A phenylalanine on a helix of Cmr5, a type III-B CRISPR-associated protein from Caldicoprobacter faecalis, sat at the heart of the site targeted here by a nanobody. The structures and binding effects that follow were all computed, not measured.

Target sequence: MYSSLESIINDVAFKIVERGVLADKGEIDNFLGVLSGDGVYAMWVYAKSKGKDEKLMNELKPVLQRIVPDKFRDGNDYESFFKEIAEDLPTLLFVKDILERILTYARYHAKAMEGSR

Starting nanobody: EVQLVESGGGLVEAGGSLRLSCVASGLTLVIRAMAWFRQVPGQEREFVSHIKWSDGSTYYADSVKGRFTISRDNAKNAMYLQMNELKPDDTAVYYCAALGPATSVTTDVESYLFWGQGTQVTVSS

Predicted starting complex, target first:
């Protein structure tokens, strides 16, 4: 049985919170704000400024490999990847959409963990 | 997000014809190719045909070549499957599927990220 895109998105979102890659709902909201307002590359640069680029990209790897296999392979240099997708508007919009969904679900997971105990 | 909705299925006698439609909505500019798959209960989804969205290039499974014609209308974000000379073996649920950007056009069911709900085609003998 193959994993649906929705299943992969949910799993990555859960792991971002479970593994403490993004600390809480507030930090997730900051990343989502940068992504939504300034775009995919800006969010990656923001992650670098916080020292979180490697950990975040490691969690995002399975979804990127599934949705953009021609542009993202095991061992890809992240900067090269973001430069490449910036030159292809459909790819850029697709990646942005998926990352927004991941961060949105991560925010819900973080809220549920905080509220439940 | 991309949503796909199929229509045009039904009951038809062997030798007859049906035309299936699939309309895409949402973030449709991300679609690289669209495809038809079909499924008989208890079996895996079988590739039928795909069409590349940029240039209209088509490809068919051997079992339907010469009988089925895939086409598109980019203005309506629609794909069609004209099915002629239908056989009882063509009976299945037909699914519309789409490939996202940066994915090589393929017959592999696992590469297709977007799926419709399916439409039943039944060919009586």
């Amino acid at each position: 049985m193959y994993s649906s895109l929705e299943s992969i998105i949910n799993d990555v979102a859960f792991k971002i919170v479970e593994r403490g890659v993004l600390a809480d709902k507030g930090e997730i909201d900051n990343f989502l704000g940068v992504l939504s307002g300034d775009g995919v590359y800006a969010m990656w640069v923001y992650a670098k400024s916080k020292g979180k680029d490697e950990k975040l990209m490691n969690e995002l790897k399975p979804v990127l490999q599934r949705i953009v296999p021609d542009k993202f392979r095991d061992g890809n240099d992240y900067e090269s990847f973001f430069k490449e997708i910036a030159e292809d508007l459909p790819t850029l919009l697709f990646v942005k959409d998926i990352l927004e969904r991941i961060l949105t679900y991560a925010r819900y997971h973080a809220k549920a963990m905080e509220g439940s105990r | 997000e991309v949503q796909l909705v199929e229509s045009g299925g039904g009951l038809v006698e062997a030798g007859g014809s049906l035309r299936l439609s699939c309309v895409a909505s949402g973030l449709t500019l991300v679609i690289r190719a669209m495809a038809w798959f079909r499924q008989v209960p208890g079996q895996e989804r079988e590739f039928v045909s795909h069409i590349k969205w940029s240039d209209g290039s088509t490809y068919y499974a051997d079992s339907v070549k010469g009988r089925f014609t895939i086409s598109r209308d980019n203005a309506k974000n629609a794909m069609y499957l004209q099915m002629n000379e239908l056989k009882p073996d063509d009976t299945a649920v037909y699914y519309c599927a789409a490939l996202g950007p940066a994915t090589s056009v393929t017959t592999d069911v696992e590469s297709y990220l977007f799926w419709g709900q399916g439409t039943q085609v039944t060919v009586s003998s």

Both chains are numbered sequentially, without an antibody numbering scheme. The phenylalanine, F94, shared a hydrophobic patch with the target's P90, T91 and L93, contacted by the nanobody's CDR1 and CDR3. CDR3 also followed the target from R66 into a loop bearing D70, which formed a salt bridge with R32 of CDR1. Each step mutated the current lead, the best nanobody so far, and was compared with it.

The first step combined V30I in CDR1 with F114S in CDR3, replacing residues that both rested against the target's F94. Predicted affinity fell sharply. No reliable binding mode emerged, so contacts could not show which mutation was responsible.

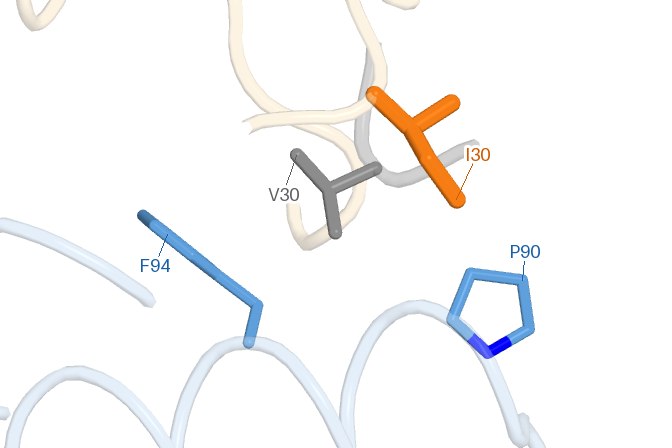
V30I near the target's P90 and F94, with the old side chain gray, the new one orange and target residues blue. These views use one predicted model apiece and draw its polar contacts as dashes; the discussion ignores those that don't recur across predictions.

Next came T103V, E110I and S111W in CDR3. T103 lay against the target's P69, E110 touched its Y2 and hydrogen-bonded to its R66 through the backbone, and S111 had no stable partner. The variant ranked better and became the current lead. V103 kept the P69 contact, I110 kept the backbone bond but left Y2, and W111 settled against R66 and P69, while the nanobody's L113 lost touch with F94. A broad indole ring suits proline and the aliphatic stem of arginine, a plausible but unisolated source of the gain.

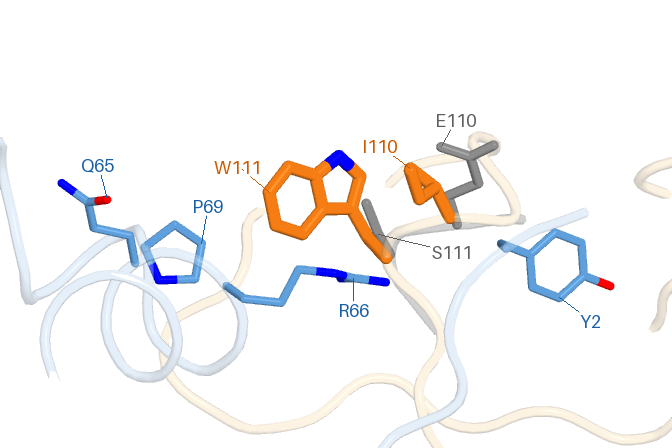
E110I and S111W with the target's Y2, Q65, R66 and P69.

L27G in CDR1 was then paired with P101A in CDR3. The leucine contacted the target's L93 and D97, and the proline its P90, T91 and F94. The result was a large predicted loss, with no dependable pose. Both mutations removed nonpolar surface and loosened the backbone, either of which may have mattered.

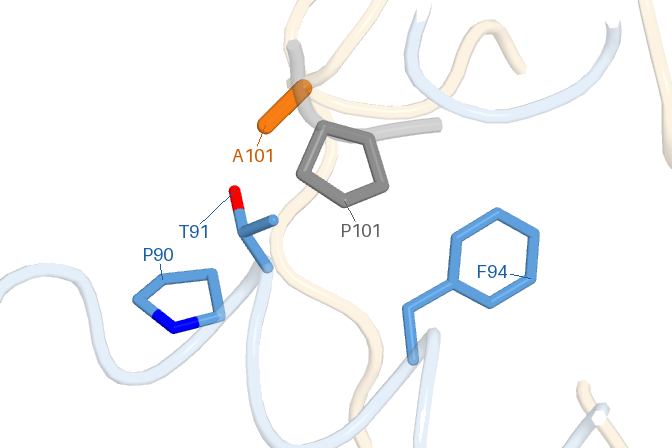
P101A, laid onto the earlier pose, with the target's P90, T91 and F94.

Another step introduced L27Y and L29R in CDR1, where L27 met the target's L93 and D97 and L29 met its L89. This ranked far worse, and the nanobody could not be placed with confidence. A bulky ring and a charge may have fitted poorly where leucines had covered mostly hydrophobic surface.

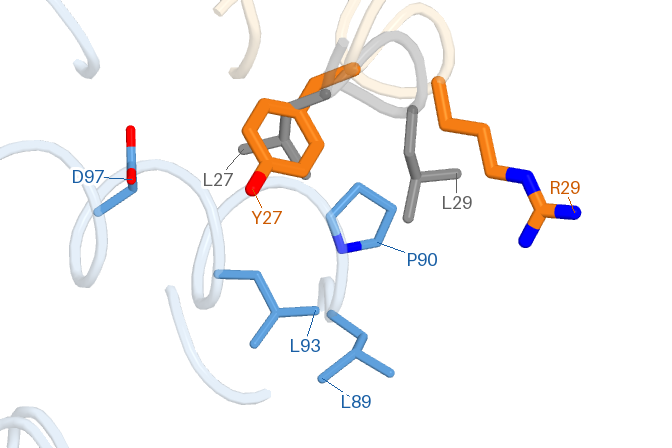
L27Y and L29R with the target's L89, P90, L93 and D97.

V30I returned, now with W53R in CDR2. V30 touched the target's F94, whereas W53 made no lasting contact. Predicted affinity rose, and both mutations were carried forward. I30 reached P90 as well as F94, R53 stayed unengaged, and the nanobody's L113 traded the target's L5 for F94. Isoleucine's extra carbon may have filled the patch better, though W53R could have acted indirectly. In hindsight, F114S looked the likelier problem in the first step, although the background had since changed.

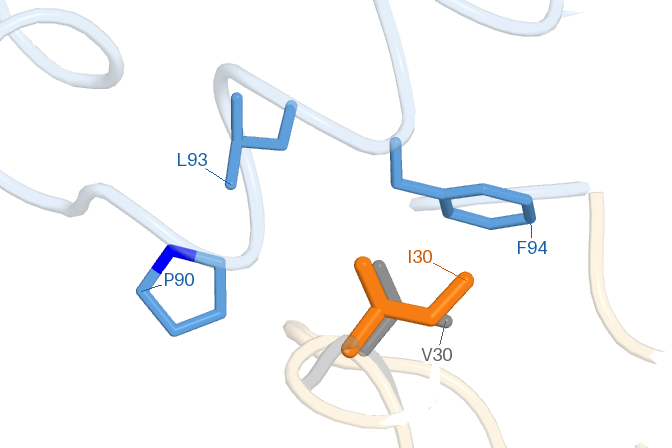
V30I with the target's P90, L93 and F94.

I30T, S104G and I110L followed. I30 sat on the target's P90 and F94, S104 bonded to its D70 through both backbone and side chain, and I110 touched its Y2 and held the backbone bond to R66. The set was predicted to impair binding severely and gave no trustworthy complex. Adding a hydroxyl at the hydrophobic patch and removing one beside D70 were both plausible costs.

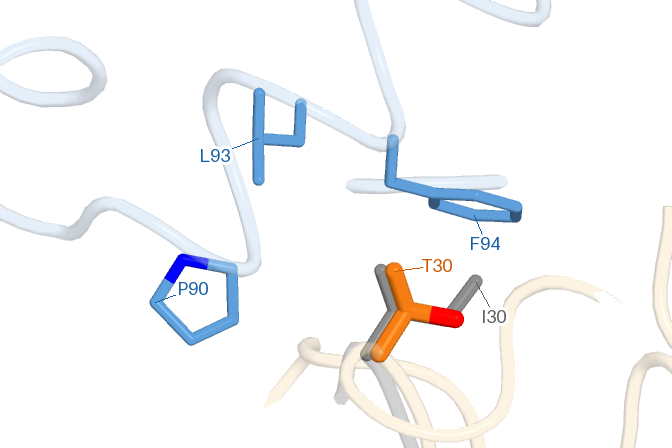
I30T with the target's P90, L93 and F94.

S104D and I110V revisited the serine bonded to the target's D70 and the isoleucine beside its Y2 and R66. The pair ranked worse. Both backbone bonds survived, but D104 lost the side-chain bond and set its negative charge near D70, while V110 no longer reached Y2. The nanobody's A102 also lost the target's K71, and its L113 regained L5. Repulsion between the aspartates probably contributed.

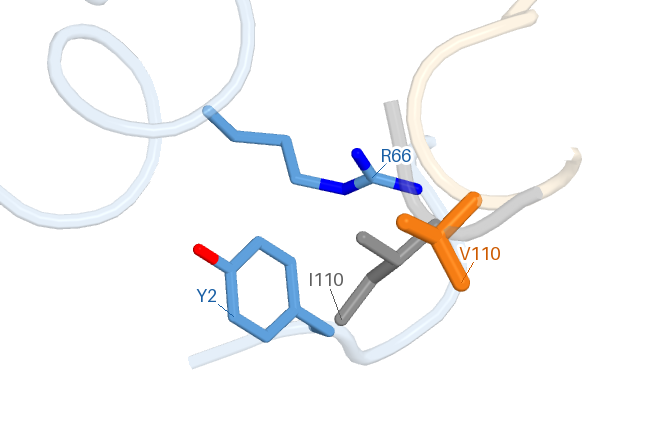
I110V with the target's Y2 and R66.

The next mutations, both in CDR3, were V105I, at a residue without a steady partner, and F114M, at one leaning on the target's F94. They brought a predicted gain and entered the current lead. Neither new side chain held a stable target contact. Elsewhere, the nanobody's E1 picked up the target's R101, I30 picked up L93, and L113 shifted from F94 to L5. The contacts offered no clear explanation, but an aromatic ring at nanobody position 114 appeared dispensable.

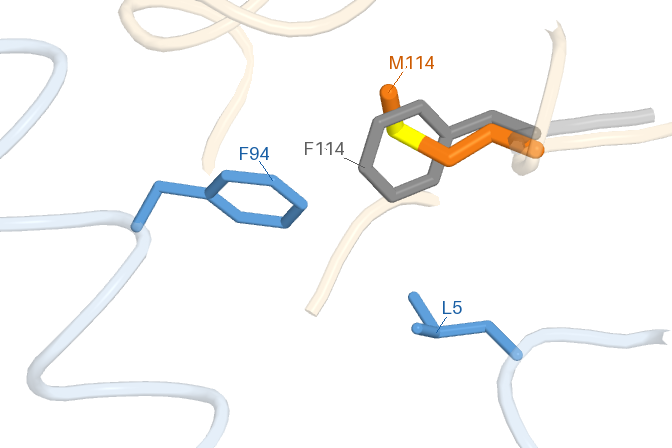
F114M with the target's L5 and F94.

A102E was tested with V103L in CDR3. A102 nestled against the target's V68 and K71 and shared a backbone-to-backbone hydrogen bond with D70, while V103 touched P69. Predicted affinity fell steeply. L103 kept P69 and E102 formed a salt bridge with K71, but the glutamate approached the target's acidic D88 and lost both V68 and the D70 bond. The nanobody's R32 salt bridge and S104 backbone bond to D70 also vanished, as did L29's contact with L89. The new ion pair apparently could not repay the disrupted network.

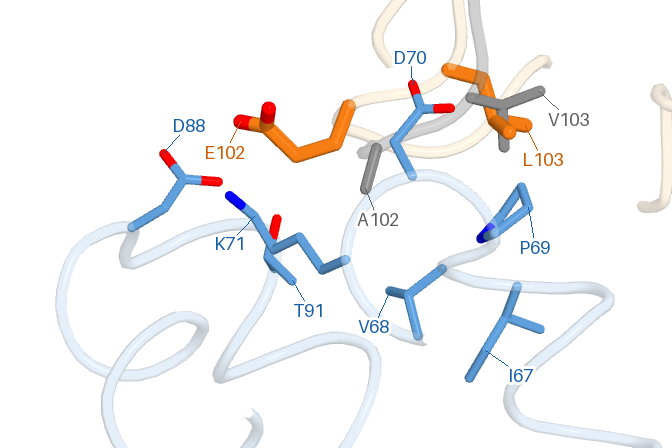
A102E and V103L with the target's V68, P69, D70, K71 and D88.

The following step joined L29Q, P101I and L113R. L29 contacted the target's L89, P101 its P90, T91 and F94, and L113 its L5, R66 and I67. This variant ranked far worse, leaving its pose uncertain. Arginine near the target's R66 might have been repelled, but the polar glutamine or the missing proline could equally have been responsible.

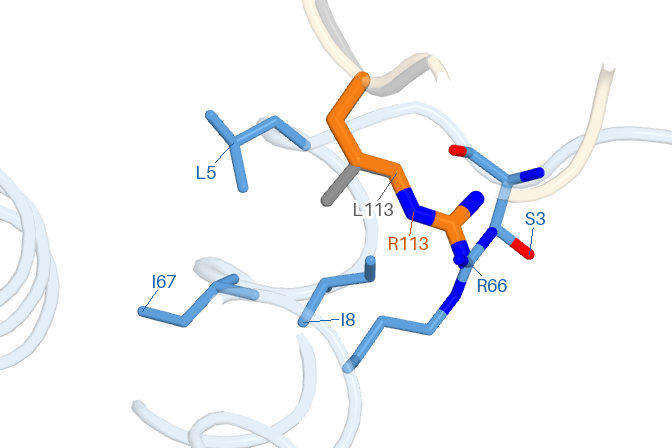
L113R, laid onto the earlier pose, with the target's L5, I8, R66 and I67.

Then came I30N, V109D and I110F. I30 covered the target's L93 and F94, V109 in CDR3 only grazed its Y2, and I110 supplied the backbone bond to R66. A heavy predicted loss followed, without a credible binding mode. As with threonine earlier, a polar residue at nanobody position 30 may have suited the patch poorly, though neither was tested alone.

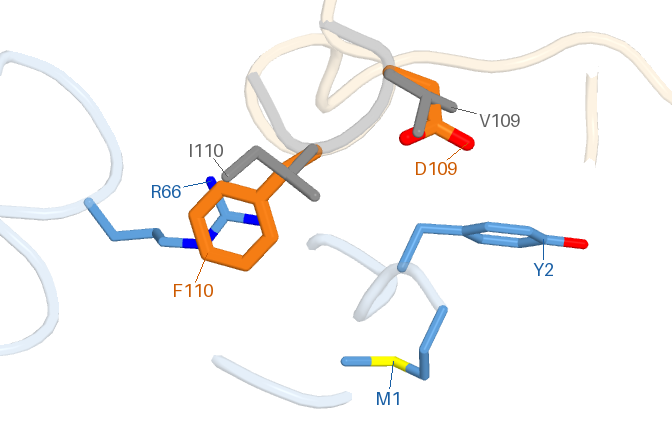
I110F and V109D, laid onto the earlier pose, with the target's M1, Y2 and R66.

P101I and A102S altered the adjacent residues that spanned the target's F94 patch and D70 loop. They were predicted to impair binding greatly, and no convincing complex was found. Isoleucine remained hydrophobic, so proline's shape may have mattered, or serine may have been unwelcome against the target's V68.

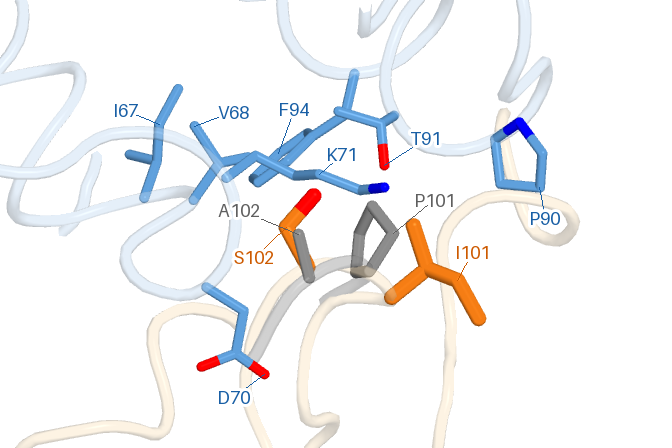
A102S and P101I, laid onto the earlier pose, with the target's V68, D70, K71, P90, T91 and F94.

L27G, S104I and I110M replaced the residues meeting the target's L93 and D97, its D70 and its R66, respectively. Predicted affinity fell markedly. I104 and M110 retained their backbone bonds, but the side-chain bond to D70 was gone, G27 made no stable contact, and the nanobody's E1 lost its backbone bond to D97. New contacts from the nanobody's I30 to P90 and V103 to D70 apparently did not compensate.

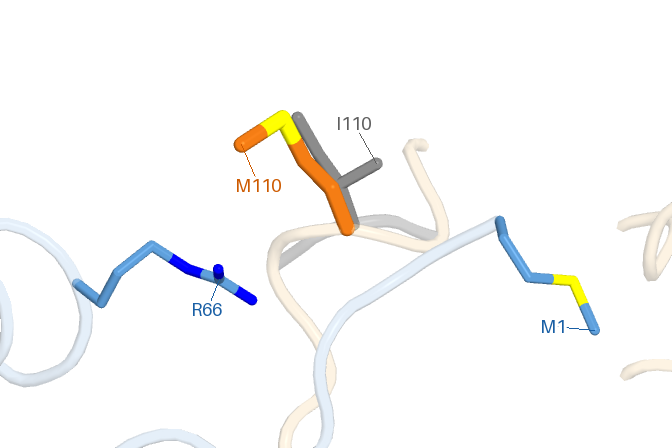
I110M with the target's M1 and R66.

S104H and L113Y put rings in place of the serine bonded to the target's D70 and the leucine among its L5, R66 and I67. The pair ranked far worse and had no well-defined pose. Either ring may have been too bulky for its position.

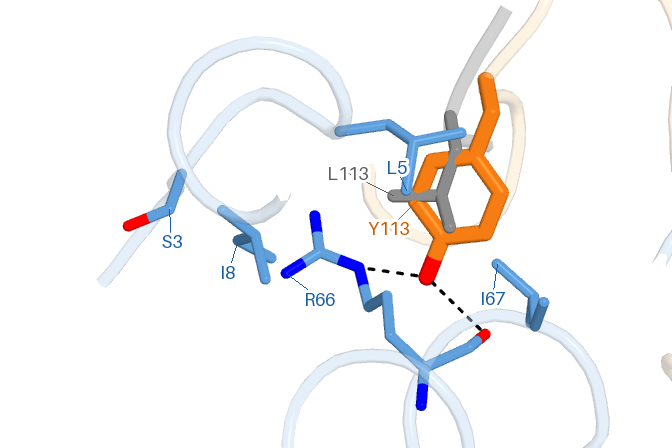
L113Y with the target's L5, I8, R66 and I67.

A102Y was combined with W111Y. The alanine lay by the target's V68, D70 and K71, and the tryptophan on its R66 and P69. The predicted loss was large, and the nanobody's placement was unreliable. Tyrosine may have crowded the alanine's spot or covered less surface than tryptophan.

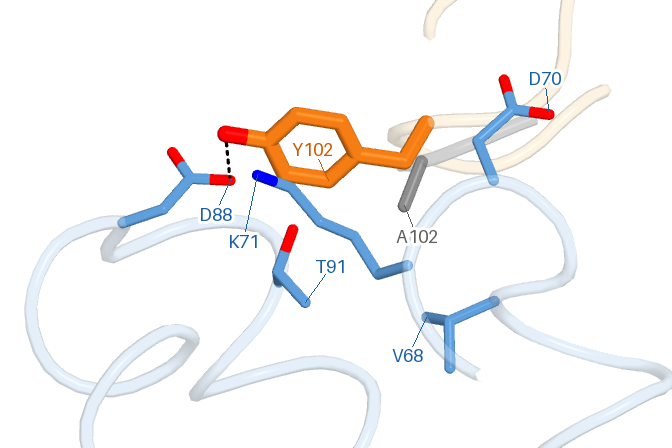
A102Y with the target's V68, D70, K71, D88 and T91.

The best design overall carried V30I, W53R, T103V, V105I, E110I, S111W and F114M, and ranked far better than the start. Its confidently modelled interface also included framework contacts: a salt bridge from E1 to the target's R101 and a hydrogen bond from R45 to the target's Y2.

Final nanobody: EVQLVESGGGLVEAGGSLRLSCVASGLTLIIRAMAWFRQVPGQEREFVSHIKRSDGSTYYADSVKGRFTISRDNAKNAMYLQMNELKPDDTAVYYCAALGPAVSITTDVIWYLMWGQGTQVTVSS

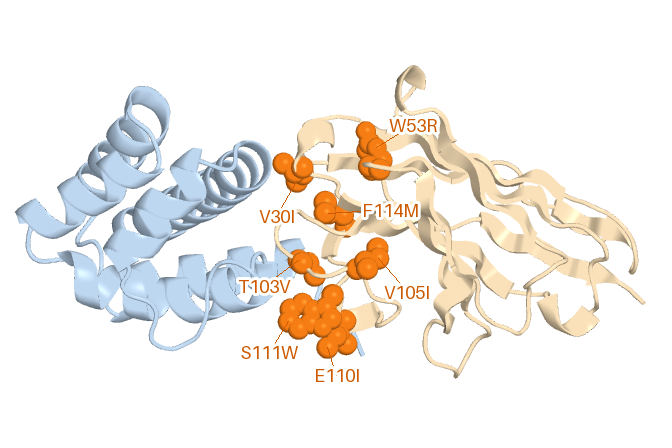
The final complex, with the target pale blue, the nanobody pale orange and side chains that differ from the start as orange spheres.

For this target, the predictions favored nonpolar cover over the helix from L89 to F94, supplied by the nanobody's L27, L29, I30 and P101. Along the target's D70 loop, they favored a small A102 and S104, with backbone bonds and the serine hydroxyl engaging D70 alongside the nanobody's R32. Around the target's L5, R66, I67 and P69, they favored hydrophobic V103, W111 and L113, with I110 bonding through its backbone.

They disfavored polar or shortened side chains on the hydrophobic helix, loss of the nanobody's P101, larger residues at its positions 102 and 104, and acids near the target's D70 or D88. Because every step combined mutations, these preferences remain inferences from groups of changes.